Mutating a nanobody against a bacterial acyltransferase

Target acyltransferase sequence, possibly a single domain: MQTPQSEILPYQISFPGLPLAVYRELAAHLRQVEGVEPYLIPQQSREFDYNQSQIEGLWIQFGENADSTCRQRVDQILAYYRNRYCSG

Starting nanobody sequence: QVQLVESGGGLVQAGGSLRLSCAASGSSGTFFRGGWYRQAPGKQRELVATISSDGSTNYADSVKGRFTISRDNAKNTVYLQMNSLKPEDTAVYYCRHTYRGGYILNSYWGQGTQVTVSS

Predicted starting complex, target first:
């Protein structure tokens, strides 16, 4: 019997240079995991970046129905995007 | 949508105290996090303290035990109590509030308030 799931701590991640469209795709995938609540963090710079992301990163929060597998599923999704878009 | 007004800065002798206030006006969703940052001349802006909507706090090592961040939810105001001030605390202090709207976290900055600690 697992303990209550509300104890999973939120955290922030950033993929430098990742485009807005990819951040939106990543957030959508994360949101499909039950109990996972991603929030987009818009870039705070006043400078327009023609080819750079308008997103600073994601805040990943876990809801009351998150279970112990949520973190592993999130890690798998993040690893996919990191390997596909950030490592070259 | 949200305007932050800082107050409480000024000139103080080393060992003294100041209390900074950051009052928010306007509406942009649910309060998520408040914080204070500082920037000394020729240096990068650095985090000083944060307070989350659940009341949890975090401090830079250089200010732990001397500074206390707090929030008055009813007044939408975040405070920074600065005790035992040192000349190295001299900087422009900026407040930052973050609000949640839908699936987005938006942050707002104040204009900055000067804190000068004389020896």
């Amino acid at each position: 019997m697992q303990t209550p799931q509300s104890e999973i701590l939120p955290y922030q991640i950033s993929f430098p240079g990742l485009p807005l469209a990819v951040y939106r795709e990543l957030a959508a995938h994360l949101r499909q995991v039950e109990g996972v609540e991603p929030y987009l963090i818009p870039q705070q710079s006043r400078e327009f970046d023609y080819n750079q992301s308008q997103i600073e990163g994601l805040w990943i929060q876990f809801g009351e129905n998150a279970d112990s597998t949520c973190r592993q599923r999130v890690d798998q999704i993040l690893a996919y995007y990191r390997n596909r878009y950030c490592s070259g | 949508q949200v305007q932050l007004v800082e107050s409480g800065g000024g000139l103080v002798q080393a060992g003294g105290s100041l209390r900074l206030s950051c009052a928010a006006s306007g509406s942009s969703g649910t309060f998520f996090r408040g914080g204070w940052y500082r920037q000394a001349p020729g240096k990068q802006r650095e985090l000083v303290a944060t307070i989350s909507s659940d009341g949890s706090t975090n401090y830079a090592d250089s200010v732990k035990g001397r500074f206390t961040i707090s929030r008055d939810n009813a007044k939408n105001t975040v405070y920074l109590q600065m005790n035992s001030l040192k000349p190295e605390d001299t900087a422009v202090y900026y407040c930052r509030h973050t609000y949640r709207g839908g699936y987005i976290l938006n942050s707002y900055w104040g204009q900055g308030t000067q804190v000068t600690v004389s020896s």

The site lay mainly on the target's strands, around Tyr39, Leu40, Pro42 and Trp59, with Arg31 on a helix. The nanobody reached it through two loops, CDR1 (Phe32 and Arg33) and CDR3 (positions 96 to 107), numbered sequentially rather than by an antibody scheme. Each trial mutated the template, the best nanobody so far. All structures and outcomes came from structure prediction, and binding was never measured.

Trial 1 introduced Arg100Trp and Ile104Thr. The arginine had hydrogen-bonded to and packed against the target's Tyr39, while the isoleucine rested on its Pro42. Predicted binding was reduced, and no reliable pose emerged. A rigid indole may have been a poor substitute for flexible arginine, and threonine offered the proline less nonpolar surface.

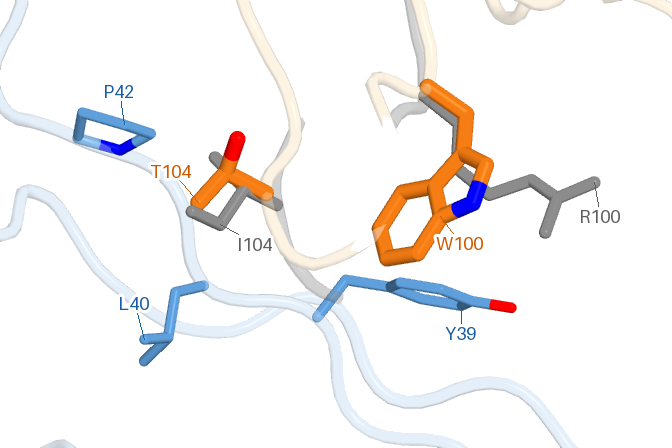
Arg100Trp and Ile104Thr laid onto the template's pose, with old side chains gray, new ones orange and target Tyr39, Leu40 and Pro42 blue. Each close-up shows one of several predicted models, with close polar atoms joined by dashes; some don't hold up in repeat predictions, and the text doesn't count them.

Trial 2 combined Arg100Lys, Tyr103Phe and Leu105Arg. Tyr103 had packed against the target's Arg31, and Leu105 against its Tyr39 and Trp59. Both also formed backbone hydrogen bonds with the target's Leu40, much as neighboring strands do. The combination was expected to hurt, and the nanobody could not be placed with confidence. The first two changes were conservative, so suspicion fell on the charge introduced at the aromatic patch.

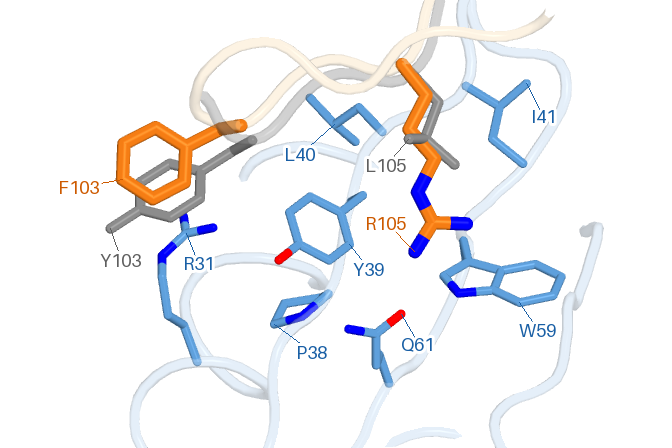
Leu105Arg and Tyr103Phe laid onto the template's pose, near target Arg31, Tyr39, Leu40 and Trp59.

In trial 3, Leu105Arg accompanied Arg33Thr and Gly102Asp. Arg33 had shared the target's Trp59 with Leu105, and Gly102 had grazed its Tyr39. Predicted binding fell, leaving the pose uncertain. Both changes at the tryptophan could have weakened packing, while losing glycine may have restricted the loop.

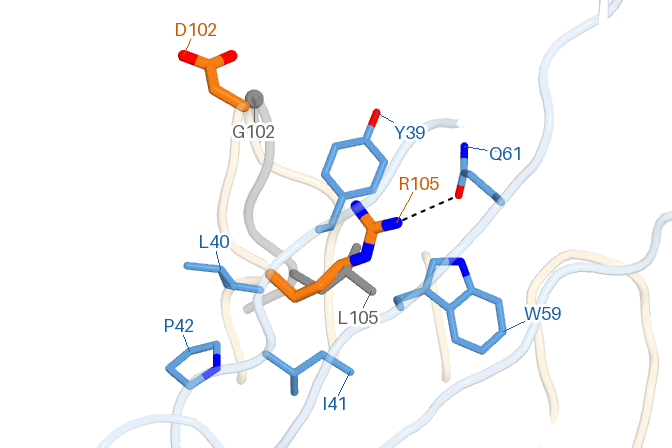
Leu105Arg and Gly102Asp beside target Tyr39, Leu40 and Trp59.

Trial 4 paired Arg100Tyr with Leu105Gly, replacing two residues that lay against the target's Tyr39. The pair was expected to hurt and gave no dependable complex. Glycine has no side chain to fill leucine's space, and its flexibility might also have loosened the backbone pairing.

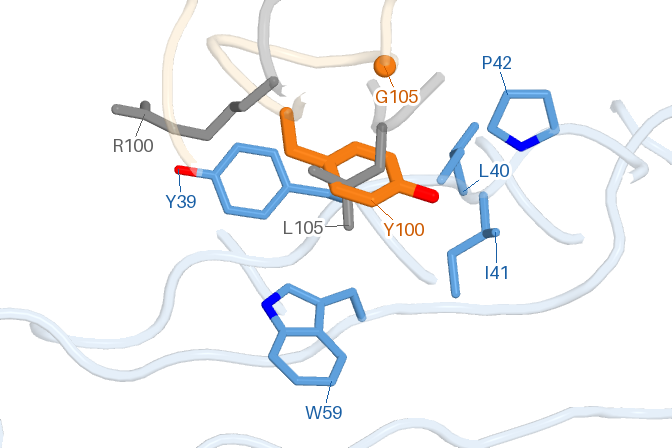
Arg100Tyr and Leu105Gly near target Tyr39, Leu40 and Trp59.

Trial 5 made one mutation, Asn106Ser, at a residue that only brushed the target's Pro42. Predicted binding was essentially unchanged, and the starting design remained the template. Serine made equally marginal contact, suggesting that neither small polar residue contributed much.

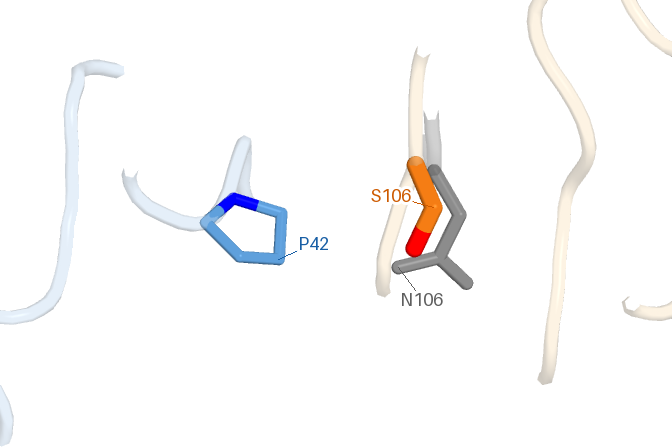
Asn106Ser next to target Pro42.

Trial 6 brought together Thr98Leu, Asn106Tyr and Ser107Glu. Thr98 had lacked a consistent contact, while Asn106 and Ser107 just reached the target's Pro42 and Gln44, respectively. Predicted binding was greatly improved, and this variant became the template. Leu98 now packed on the target's Trp59 and Tyr106 on its Pro42, while Glu107 only skimmed Ile41 and Gln44. Elsewhere, the nanobody's Arg96 gained a hydrogen bond to the target's Gln12, and Ile104 gained packing on the target's Leu40. The added nonpolar contact was a plausible cause, since leucine fits well against an indole and aromatic rings stack well on proline, but no mutation could be credited alone.

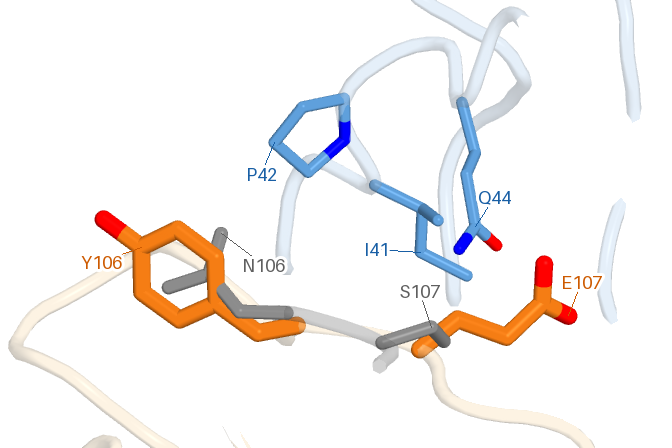
Ser107Glu and Asn106Tyr alongside target Ile41, Pro42 and Gln44.

Trial 7 applied Phe32Leu, Arg100Ser and Ile104Tyr. In the template, Phe32 touched the target's Tyr39 and Trp59, Arg100 bonded to Tyr39, and Ile104 lay on Leu40 and Pro42. Predicted binding was sharply reduced, with no trustworthy pose. Two smaller side chains probably left the aromatic patch less covered, and tyrosine may have been too bulky at 104.

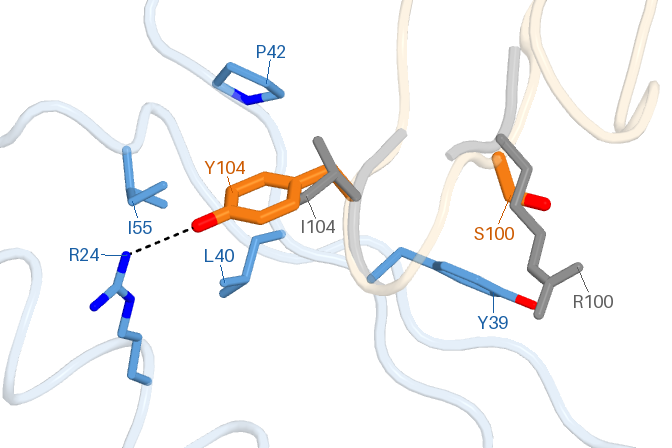
Ile104Tyr and Arg100Ser near target Tyr39, Leu40 and Pro42.

In trial 8, Arg33Val and Leu105Ile replaced two residues packed on the target's Trp59. Together they were expected to hurt badly, and the model found no convincing arrangement. Valine has less reach than arginine, and isoleucine branches closer to the backbone than leucine, so either could have spoiled the fit.

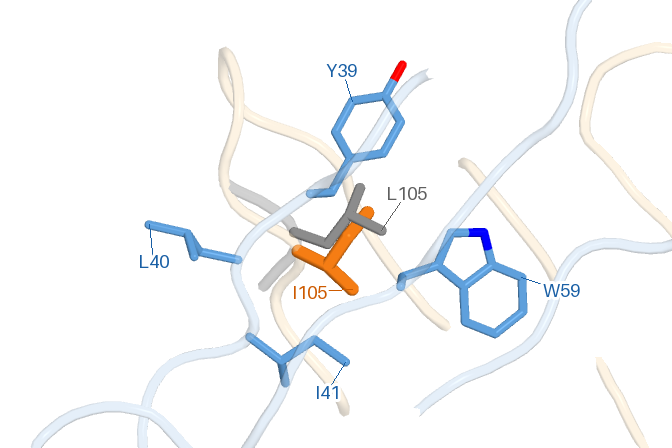
Leu105Ile beside target Tyr39, Leu40 and Trp59.

Trial 9 tested Leu98Arg, Arg100Tyr and Tyr103Phe, whose original side chains met the target's Trp59, Tyr39 and Arg31, respectively. A large reduction in predicted binding followed, and the pose was unresolved. Exchanging the newly acquired leucine contact for a charge was one possible cause, though the other two mutations had also appeared in weaker predictions.

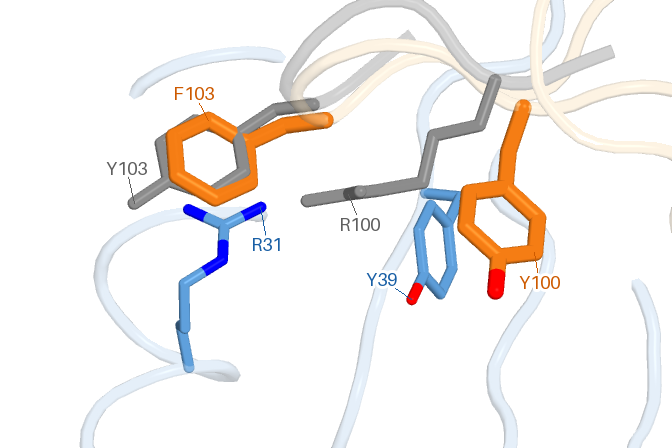
Tyr103Phe and Arg100Tyr with target Arg31 and Tyr39.

Trial 10 used Ile104Leu and Leu105Val, at the residues covering the target's Leu40 and Pro42 on the one hand and Tyr39 and Trp59 on the other. Predicted binding was much reduced, without a credible complex. Both positions stayed aliphatic, which suggested that this stretch needed a particular shape as well as hydrophobicity.

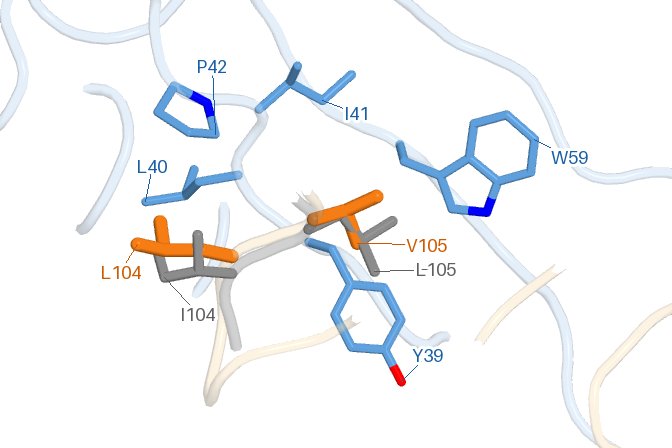
Leu105Val and Ile104Leu near target Tyr39, Leu40, Pro42 and Trp59.

Trial 11 joined Arg96Tyr to Leu105Phe. Arg96 had supplied the hydrogen bond to the target's Gln12, and Leu105 the packing on its Tyr39 and Trp59. These mutations were expected to hurt considerably, and no firm pose was obtained. Loss of the polar contact or crowding by the new ring at 105 could have been responsible.

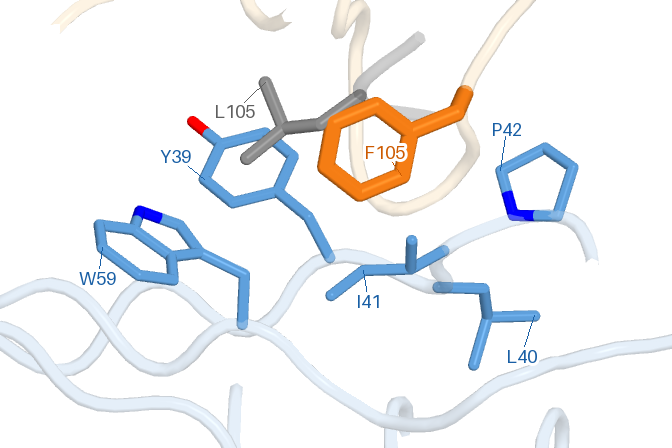
Leu105Phe beside target Tyr39, Leu40 and Trp59.

Trial 12 comprised Tyr103Trp and Glu107Tyr. Tyr103 had leaned on the target's Arg31, while Glu107 lightly touched its Ile41 and Gln44. Predicted binding dropped steeply, and the nanobody's placement became uncertain. One or both of the larger rings may have fitted poorly, but there were no dependable contacts to show which.

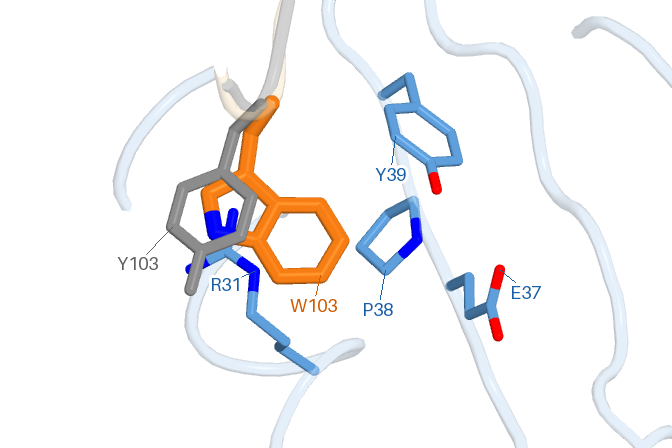
Tyr103Trp near target Arg31, Glu37, Pro38 and Tyr39.

Trial 13 introduced Arg33Tyr and Tyr103Arg, at residues packed on the target's Trp59 and Arg31, respectively. Predicted binding was improved, and both mutations entered the template. Tyr33 kept the contact with Trp59, perhaps offering a better surface with its ring. Arg103 retained the packing on Arg31 and the backbone bond to the target's Leu40, but brought two positive charges close together. Arginines can stack despite their charge, yet the contacts did not reveal whether Arg103 helped or was merely tolerated.

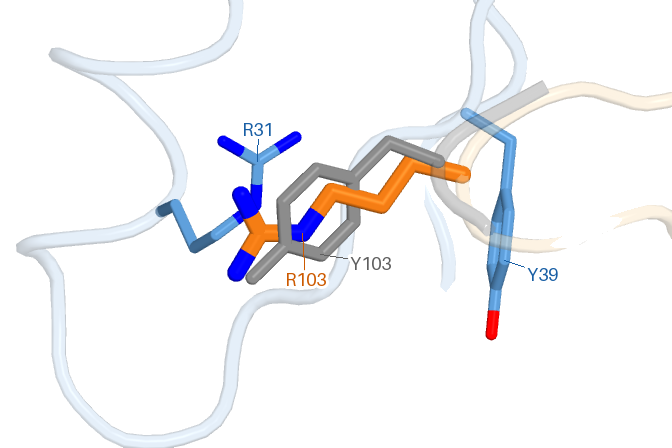
Tyr103Arg with target Arg31 and Tyr39.

Trial 14 made Leu105Tyr alone, replacing the side chain that packed on the target's Tyr39 and Trp59 while its backbone paired with Leu40. This was expected to hurt severely, and no reliable pose remained. Here the loss could be assigned to position 105. A large, flat ring with a polar tip probably could not occupy leucine's space, consistent with the poorer predictions for every other replacement there.

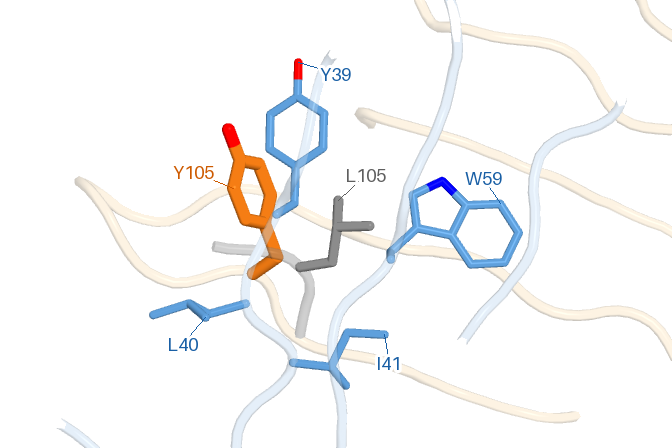
Leu105Tyr beside target Tyr39, Leu40, Ile41 and Trp59.

Trial 15 restored a starting residue with Glu107Ser. By then, the glutamate packed on the target's Ile41 and had a backbone hydrogen bond to its Gln44. The reversal was expected to help, and it was carried forward. Serine kept the hydrogen bond but gave up the Ile41 packing, and the nanobody's Ile104 lost its contact with the target's Leu40, so the contacts did not explain the gain. A small, neutral residue may simply have been easier to accommodate. The result also suggested that trial 6 owed its improvement to the other two mutations.

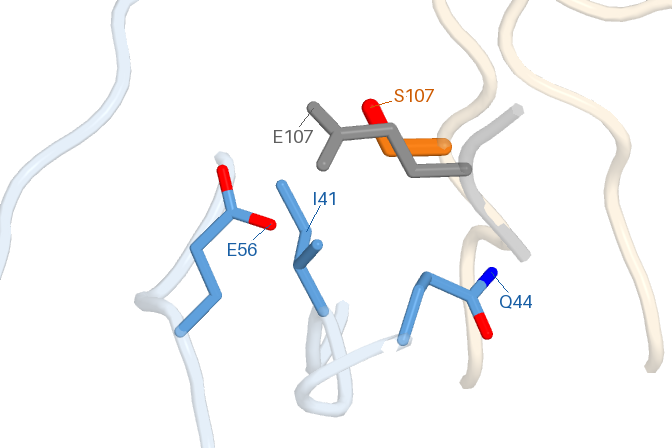
Glu107Ser near target Ile41, Gln44 and Glu56.

Trial 16 combined Arg100Asn, Gly102Phe and Ser107Glu. Arg100 now packed on the target's Tyr39 without its earlier hydrogen bond, Gly102 grazed the same ring, and Ser107 bonded to the target's Gln44. Predicted binding was greatly reduced. Asn100 still packed on Tyr39, but Phe102 found no stable partner, and Glu107 barely reached Ile41 and Gln44, without the hydrogen bond. The glutamate probably contributed, given trial 15, although the other changes may have added to the loss.

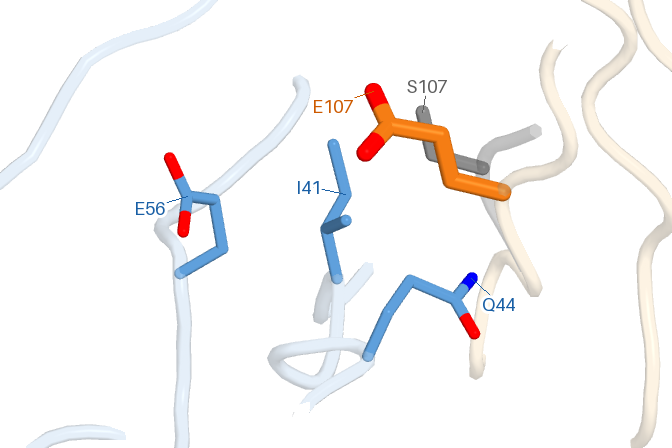
Ser107Glu near target Ile41, Gln44 and Glu56.

Trial 17 paired Phe32Val with Tyr106Gly. Phe32 had spanned the target's Tyr39, Trp59 and Gln61, and Tyr106 had covered its Pro42. Removing the two rings was expected to hurt substantially. Val32 only brushed Trp59 and Gln61, and Gly106 made no lasting contact, so lost packing was the likely reason.

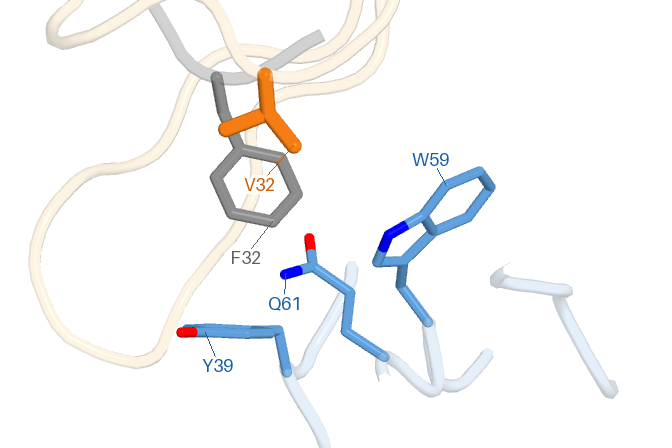
Phe32Val beside target Tyr39, Trp59 and Gln61.

The best design overall came from trial 15 and differed from the start by Arg33Tyr, Thr98Leu, Tyr103Arg and Asn106Tyr. Its predicted binding was greatly improved over the starting design, although the modelled interface was only moderately confident.

Final nanobody sequence: QVQLVESGGGLVQAGGSLRLSCAASGSSGTFFYGGWYRQAPGKQRELVATISSDGSTNYADSVKGRFTISRDNAKNTVYLQMNSLKPEDTAVYYCRHLYRGGRILYSYWGQGTQVTVSS

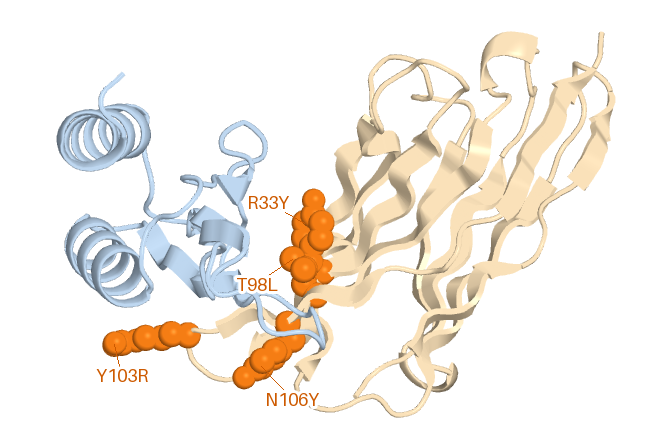
The final complex, with the target pale blue, the nanobody pale orange and side chains that differ from the start as orange spheres.

The predictions favored a binder that covered the target's aromatic patch with well-fitted nonpolar side chains: Phe32, Tyr33, Leu98 and Leu105 on Trp59, with Phe32 and Leu105 also reaching Tyr39. They favored Ile104 and an aromatic residue at 106 over the target's Pro42, and backbone pairing from positions 103 and 105 to its Leu40. Around this core, the best design had Arg100 along the target's Tyr39, Arg103 against its Arg31, and a small, neutral Ser107 at its Gln44. The binder's Arg96 hydrogen-bonded to the target's Gln12 and formed a salt bridge with its Glu56.

The clearest things to avoid were tyrosine at 105 and glutamate at 107, each compared in isolation. More tentatively, since these changes came in groups, the predictions argued against any other replacement of Leu105, against changing Arg96, Arg100, Gly102 or Ile104, and against small side chains at 32, 33 and 106 or a charge at 98.